Q: The target is a group II intron maturase-specific domain-containing protein from Bacillota, possibly one domain of it: MREIRKRNKLYSLEELADIMNPILRGWANYFIKFCASEARKILDFVNLTLVRFIRFKYKTVKRSKAKAFRYLVRMAKAQPNLFYHWQMGIRPTIG
The starting binder is a nanobody, numbered straight along the chain: QVQLVESGGGVVQAGGSLRLSCAASGSSSSILTMAWYRQAPGNVRRLVAAIFVRNNGTNYEDSVRGRFTISRDNAENTVSLQMNSLKPEDTAIYYCNVIYLDEDEKVLIFSWGQGTQVTVSS

Structure prediction before any mutation:
């Protein structure tokens, strides 16, 4: 029973993208008309939020922001259209 | 931190109406979006309706457009969903969602209510 509760909090990245993309599309449409620099900041924060999610989801990278970030970079290279803001060019960068 | 209190779910006949309500308490100046999602068994949560706080713009899932209305009370940071002409396929657990910035951590926070069951019988 406890594991069922944690399963509901541990979405796959594909499931998370399905949840987030309608909101990301809305933000992109809203911010393009008003303030591109604010839109960029918020959409960059989405990538940082995904890094935090990866650290909670995968114990092997829980202690390392750098490892979690590299995982996200690999995912964005493999599936560049997974999250809507990645399609707009706001992807985690290769350092 | 934003905390959510939901109300309004229940059982209703097809064609009927319900109004869901959700009050968001905490740091209200950082809220970007207030929304309702719903989840049917075996599926992920899907957006039903969202309101974008800065300009009160709204977005609706196609299947509810014209039947559901999302609204926000600026003074209370309360989001409501008026659901009219309900159909059995609207049966789901409905979740209030608030998205806000944590400027210190430079992340977005997705806060969820506990969910409220809406059951539409034919």
């Amino acid at each position: 029973m406890r594991e069922i509760r944690k399963r509901n909090k541990l979405y796959s990245l594909e499931e998370l993208a399905d949840i987030m993309n309608p909101i990301l599309r809305g933000w992109a449409n809203y911010f393009i008309k008003f303030c591109a620099s604010e839109a960029r900041k918020i959409l960059d924060f989405v990538n940082l939020t995904l890094v935090r999610f990866i650290r909670f989801k995968y114990k092997t990278v829980k202690r390392s922001k750098a490892k979690a970030f590299r995982y996200l970079v690999r995912m964005a290279k493999a599936q560049p259209n997974l999250f809507y803001h990645w399609q707009m060019g706001i992807r985690p960068t290769i350092g | 931190q934003v905390q959510l209190v939901e109300s309004g779910g229940g059982v209703v006949q097809a064609g009927g109406s319900l109004r869901l309500s959700c009050a968001a308490s905490g740091s209200s100046s950082s809220i970007l979006t207030m929304a309702w999602y719903r989840q049917a068994p075996g599926n992920v949560r899907r957006l039903v309706a969202a309101i974008f706080v800065r300009n009160n713009g709204t977005n609706y899932e196609d299947s509810v457009r014209g039947r559901f209305t999302i609204s926000r009370d600026n003074a209370e940071n309360t989001v409501s969903l008026q659901m009219n002409s309900l159909k059995p396929e609207d049966t789901a657990i409905y979740y209030c969602n608030v998205i806000y910035l944590d400027e210190d951590e430079k992340v977005l926070i997705f806060s969820w209510g506990q969910g409220t069951q809406v059951t539409v019988s034919s």
Where does the binder sit on the target?

A: It sits on a mostly helical surface. Greasy and aromatic target residues such as I23, W27, Y30, I42, F45 and L48 lie among charged ones, including E38, K41 and R52. In the starting model, binder L32, F52, I99 and L108 all pack on target W27, while L101 and K106 pack on F45. Binder R54 forms a salt bridge with target E38, and binder E103 forms one with K41. All of these structures and outcomes come from a prediction model, not from measurement, and real binding may differ.

Q: Take T33F + N55Y. In CDR1, T33 hydrogen-bonds to target W27; in CDR2, N55 packs on target Y30. What's the predicted binding verdict?

A: Unfavorable: much weaker binding is predicted, so the starting design remains the template. The model can't place this variant confidently, so its new contacts can't be read. One plausible reason is that phenylalanine has no polar group with which to replace threonine's, but the two substitutions aren't separated.

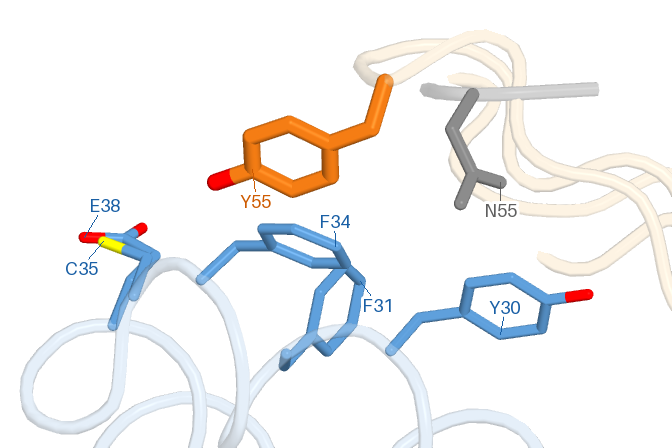
Close-up of N55Y near target Y30, F31, F34, C35 and E38, with the old side chain gray, the new one orange and the target's residues blue. These views use one predicted model apiece and draw its polar contacts as dashes; the text goes by what most predictions agree on, which may be fewer bonds.

Q: Next is F52L + L108F + F110G. F52 in CDR2 packs on target G26 and W27. In CDR3, L108 packs on W27 and V46 and its backbone hydrogen-bonds to T49, while F110 packs on M20. Is this variant predicted to engage the target more strongly?

A: No, far less strongly, and the template is unchanged. Again the predicted placement is too uncertain to give reliable contacts. Glycine has no side chain to cover target M20, which may contribute, though any of the three substitutions could be responsible.

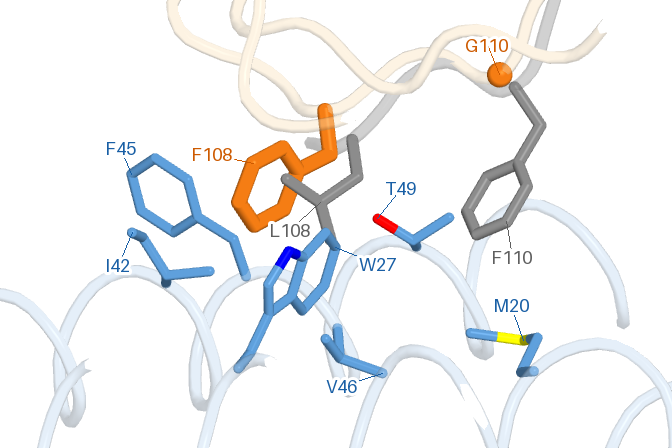
Close-up of L108F and F110G, laid onto the earlier design's pose, with target M20, W27, I42, F45, V46 and T49.

Q: What change in predicted affinity results from V53A + K106R + V107I? V53, in CDR2, has no steady target contact. In CDR3, K106 packs on target F45, and V107 packs on T49 and R52.

A: Predicted affinity rises, and this variant becomes the template. R106 keeps F45 and adds target L48; I107 keeps T49 and R52 and also reaches L48. The likely reason is isoleucine's extra bulk against a greasy neighbor, perhaps helped by arginine, which keeps lysine's positive charge. A53 still touches nothing steadily, and its share of the gain is unknown.

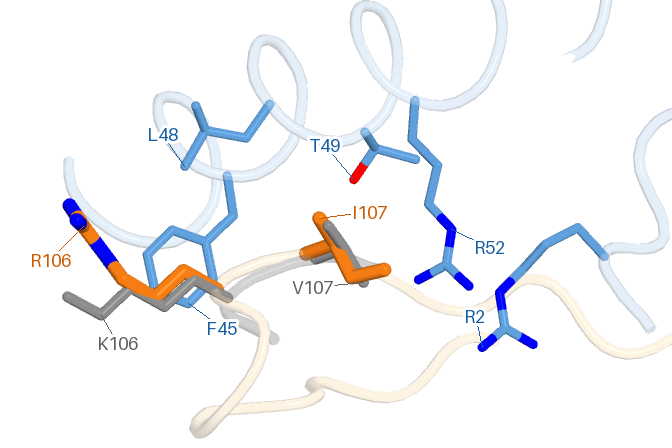
Close-up of K106R and V107I with target R2, F45, L48, T49 and R52.

Q: Now those CDR3 positions change again, as R106Y + I107Y. R106 packs on target F45 and L48, and I107 on L48, T49 and R52. For predicted binding, is this an upgrade or a downgrade?

A: A downgrade, so the template stays. Y106 only grazes F45 and L48, and Y107 keeps T49 and R52 but loses L48. Elsewhere, binder E103 loses its salt bridge with target K41. Tyrosine's bulky ring probably suits this patch less well than the template's side chains, though the pair can't be split.

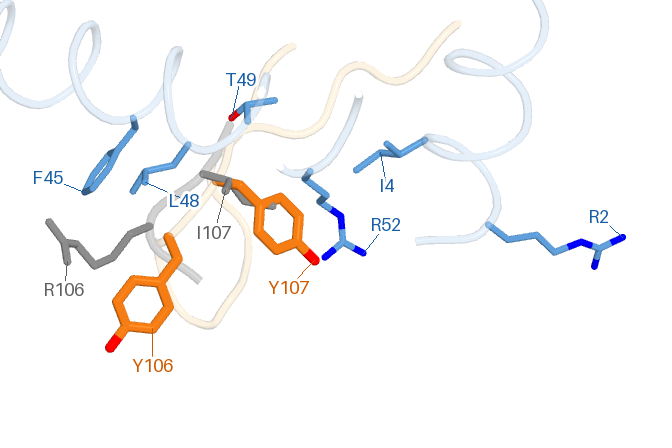
Close-up of R106Y and I107Y with target R2, I4, F45, L48, T49 and R52.

Q: Does N55I + I109S undermine what the template is predicted to do well? N55, in CDR2, packs on target Y30; I109, in CDR3, has no steady target contact.

A: Yes, it is predicted to undermine it, and the template holds. I55 actually spreads over target Y30, F31 and F34, while S109 still makes no steady contact. Framework residue V44 loses its packing on target Y11. The contacts don't clearly explain the weaker result: more greasy contact at position 55 doesn't bring a better prediction here.

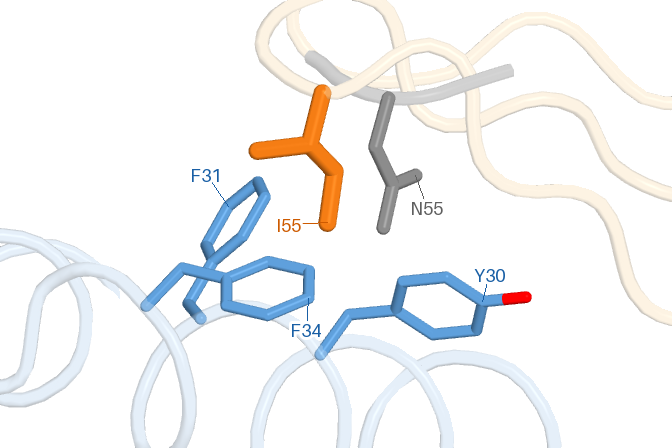
Close-up of N55I with target Y30, F31 and F34.

Q: What's the predicted verdict on L32I + R106W? L32, in CDR1, packs on target W27 and I42, while R106, in CDR3, packs on F45 and L48.

A: Unfavorable: much weaker binding is expected, and the template is kept. I32 retains both W27 and I42, but W106 keeps only F45. Binder E103 loses its salt bridge with target K41, while binder E105 gains one with R52; V44 also loses Y11. The new salt bridge apparently doesn't make up for the losses, though the model doesn't isolate either substitution.

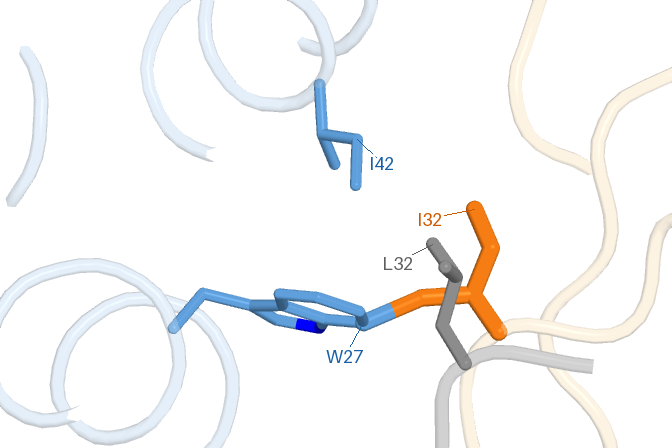
Close-up of L32I with target W27 and I42.

Q: Will I99V + L101A let the binder engage the target more strongly, by prediction? Both positions are in CDR3: I99 packs on target I23 and W27, and L101 on F45.

A: Yes, more strongly, and this variant is the new template. V99 keeps W27 but gives up I23, while A101 still packs on F45. Binder E103, already paired with target K41, now packs on F45 too, whereas L108 loses V46. A smaller residue at 101 may leave room for E103 beside F45, but the gain belongs to the pair.

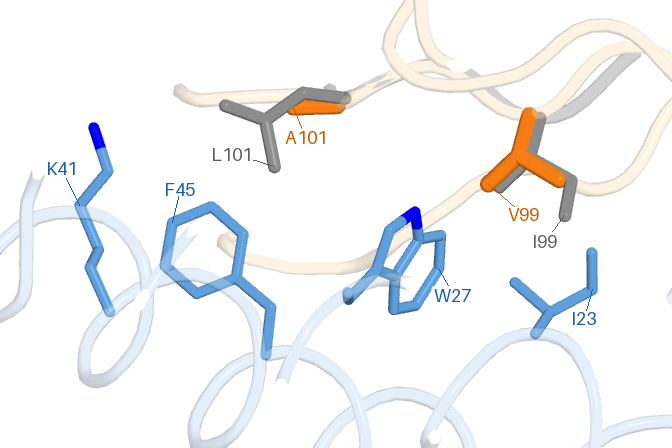
Close-up of I99V and L101A with target I23, W27, K41 and F45.

Q: Describe the change in predicted affinity from R106V + I109D. R106 packs on target F45 and L48; I109 still has no steady target contact.

A: Predicted affinity falls sharply, and the template stands. No trustworthy placement emerges, so the new contacts remain unknown. Valine is shorter than arginine and lacks its charge, which may weaken the hold near F45 and L48. The aspartate at 109 could also be to blame.

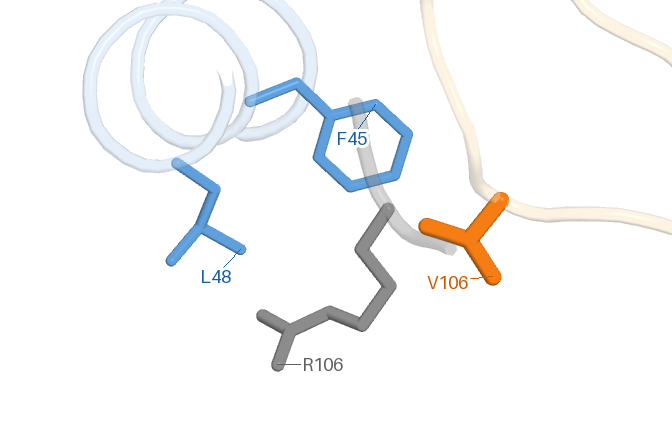
Close-up of R106V, laid onto the earlier design's pose, with target F45 and L48.

Q: Is E105D + F110D + S111G an upgrade or a downgrade in predicted binding? All three are in CDR3. F110 packs on target M1 and M20, while E105 only grazes R52 and S111 only grazes E3.

A: A downgrade, and a large one; the template carries on. The model is unsure how this variant would dock. The likeliest problem is F110D, which puts a charged side chain where an aromatic one met two methionines, but the other substitutions can't be cleared.

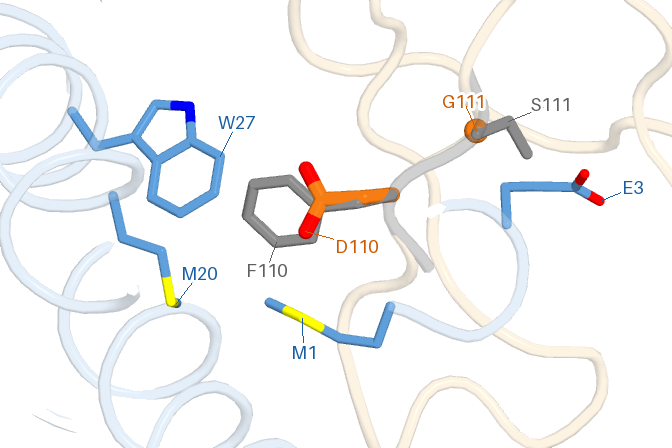
Close-up of F110D and S111G, laid onto the earlier design's pose, with target M1, E3, M20 and W27.

Q: Does R106I + I107V undermine the template's predicted strengths? R106 packs on target F45 and L48, and I107 on L48, T49 and R52.

A: Yes, badly, according to the prediction, so the template isn't replaced. I106 makes only faint contact with F45, L48 and R52, and V107 packs on R52 alone. Nearby, L108 loses target I42. Two shorter side chains probably cover this patch less fully, though their effects aren't separated.

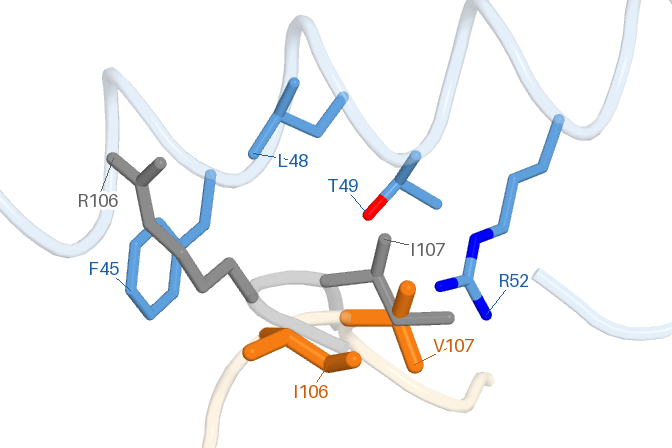
Close-up of R106I and I107V with target F45, L48, T49 and R52.

Q: What's the predicted binding verdict on L108F + I109Q? L108 packs on target W27, I42 and F45, and its backbone hydrogen-bonds to T49. I109 has no steady target contact.

A: Unfavorable: binding is predicted to be much weaker, and the template remains. The modelled position is too doubtful to compare contacts. Phenylalanine's larger ring may not fit where leucine sits among these residues, but I109Q changes a greasy residue to a polar one at the same time.

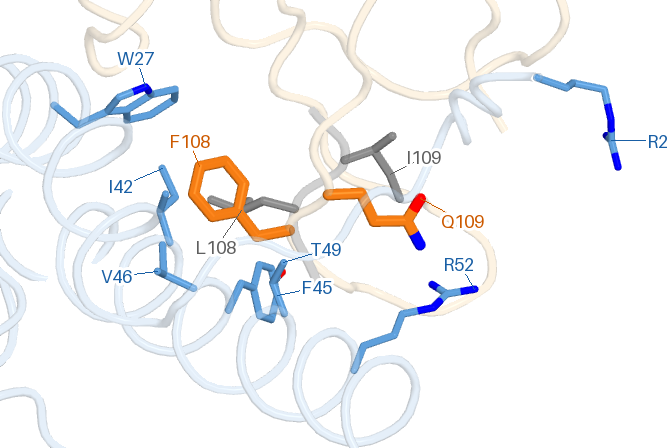
Close-up of L108F and I109Q with target R2, W27, I42, F45, V46, T49 and R52.

Q: Is A101L + E103K predicted to strengthen engagement with the target? A101 packs on target F45. E103 also packs on F45 and forms a salt bridge with K41.

A: No, engagement is predicted to be weaker, and the template stays in place. L101 still packs on F45, but K103 has no steady target contact. Binder R106 also loses L48, and L108 loses I42. The likely reason is charge: a lysine at 103 would face target K41 with the same positive charge. Still, A101L may contribute.

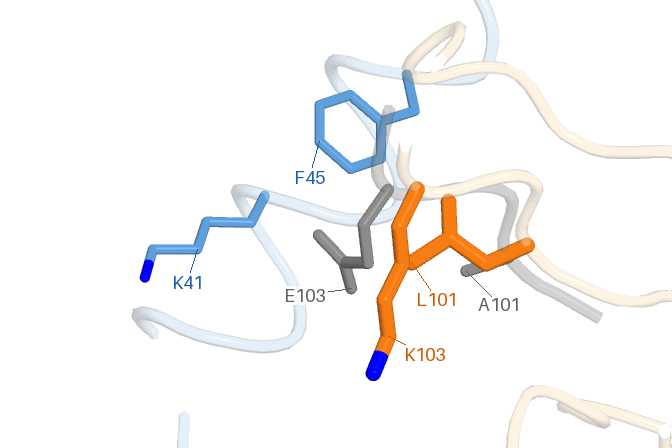
Close-up of A101L and E103K with target K41 and F45.

Q: How does predicted affinity change with R54K + E103Y? R54, in CDR2, packs on target F31 and forms a salt bridge with E38. E103 has its salt bridge with K41 and packs on F45.

A: Predicted affinity holds steady, so the template is retained. K54 packs on target Y30 and F34 but loses the salt bridge with E38. Y103 hydrogen-bonds to E38 and packs on K41, I42 and F45. Binder R45 also comes near target R7, a pairing of like charges. Tyrosine's added contacts probably offset the lost salt bridges.

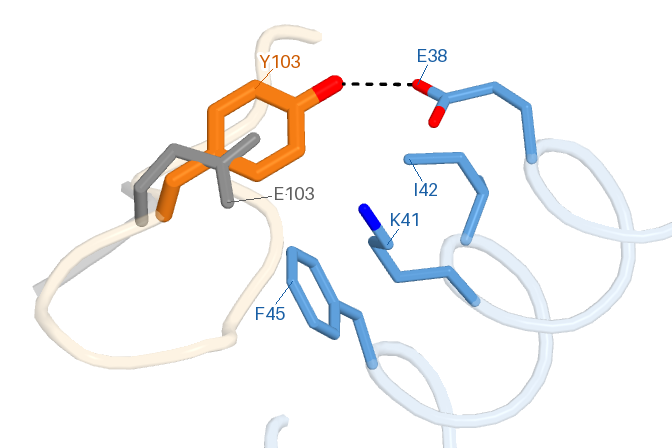
Close-up of E103Y with target E38, K41, I42 and F45.

Q: Upgrade or downgrade in predicted binding: A50N + R54N + E103Q? A50, in CDR2, only grazes target I23. R54 packs on F31 and pairs with E38, while E103 packs on F45 and pairs with K41.

A: A downgrade, and the template is unchanged. N50 packs on I23, N54 keeps F31 and Q103 keeps F45, but the salt bridges to E38 and K41 are gone. Binder T33 also loses its hydrogen bond to W27. Replacing charged side chains with neutral ones is the likely cause, though the model doesn't rank the three substitutions.

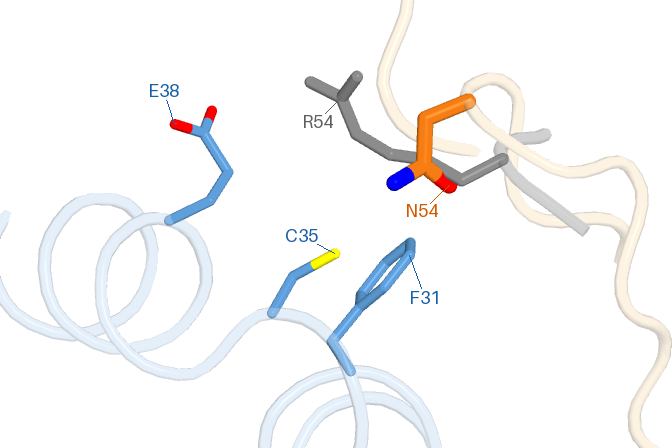
Close-up of R54N with target F31, C35 and E38.

Q: Does A50L + G57S undermine what the template is predicted to do well? Both are in CDR2, where A50 grazes target I23 and G57 grazes Y30.

A: No, it is predicted to build on it, and this variant becomes the template. L50 now packs firmly on I23, and S57 packs on Y30. Binder F110 gains W27, while L32 loses I42 and F52 loses G26. Leucine offers more greasy surface to I23 than alanine, a likely source of the gain, though serine may share the credit.

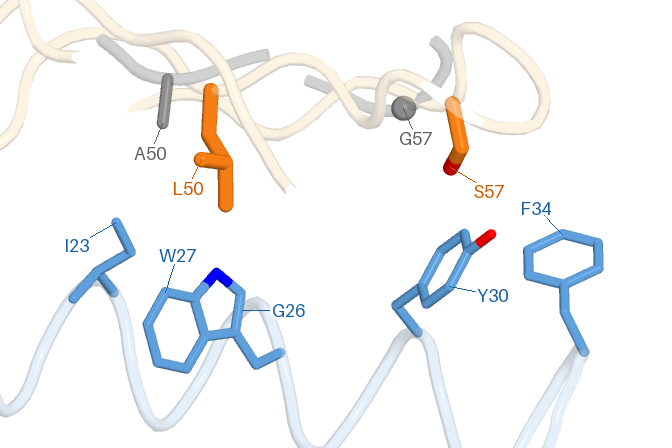
Close-up of A50L and G57S with target I23, G26, W27, Y30 and F34.

Q: What's the predicted verdict on F52L + E103S? F52 packs on target W27 and Y30; E103 packs on F45 and forms its salt bridge with K41.

A: Unfavorable: much weaker binding is predicted, and the template stays. L52 keeps Y30 but loses W27, while S103 only grazes F45 and has no charge to pair with K41. L32 regains I42, but L47 loses I23, S57 loses Y30 and F110 loses W27. Losing both an aromatic ring and a charge probably hurts, in proportions the model leaves open.

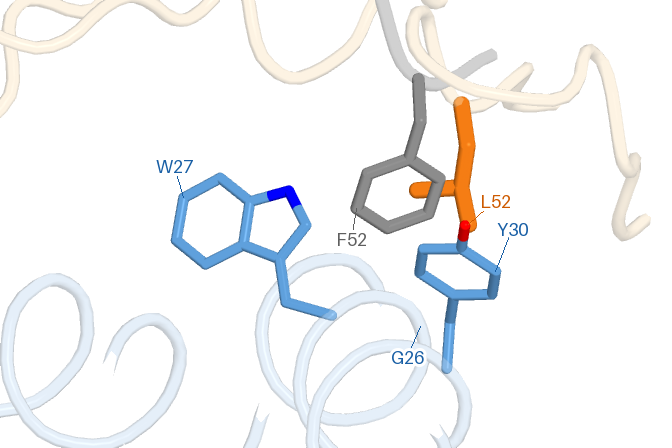
Close-up of F52L with target G26, W27 and Y30.

Q: Which design is the best overall, and how does it differ from the start?

A: It is the A50L + G57S variant, which also carries V53A, K106R, V107I, I99V and L101A. It is predicted to bind far better than the start, with a confidently modelled interface: QVQLVESGGGVVQAGGSLRLSCAASGSSSSILTMAWYRQAPGNVRRLVALIFARNNSTNYEDSVRGRFTISRDNAENTVSLQMNSLKPEDTAIYYCNVVYADEDERILIFSWGQGTQVTVSS

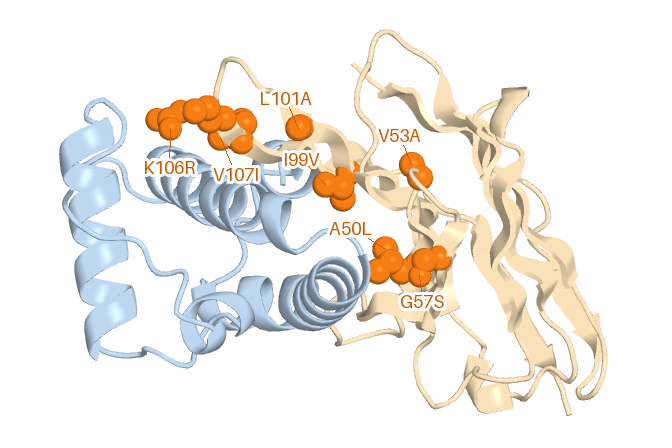
The whole final complex, with the target pale blue, the binder pale orange and the side chains that differ from the start shown as orange spheres.

Q: So what does this target want from a binder?

A: The predictions favor a greasy and aromatic core with charges matched around it. Around target W27 and I23, they favor F52, L108 and F110, with leucine at 50 and valine at 99. Variants with F52L, L108F or a glycine or aspartate at 110 all fare much worse, though always alongside other substitutions.

Near target F45 and L48, arginine at 106 and isoleucine at 107 look best. Tyrosine, tryptophan, valine and isoleucine at 106 all appear in weaker variants, as do tyrosine and valine at 107. A small residue at 101 seems to suit F45.

For charge, R54 facing E38 and E103 facing K41 are sound choices. Lysine, glutamine and serine at 103 accompany losses; tyrosine holds level when paired with R54K, so the acid isn't strictly required. T33 and N55 are best left alone, as is I109, which lacks steady target contact yet changes only in weaker variants. The main things to avoid are a positive charge facing K41, a charge in place of F110, and the assumption that more contact always means a better prediction, as N55I + I109S shows.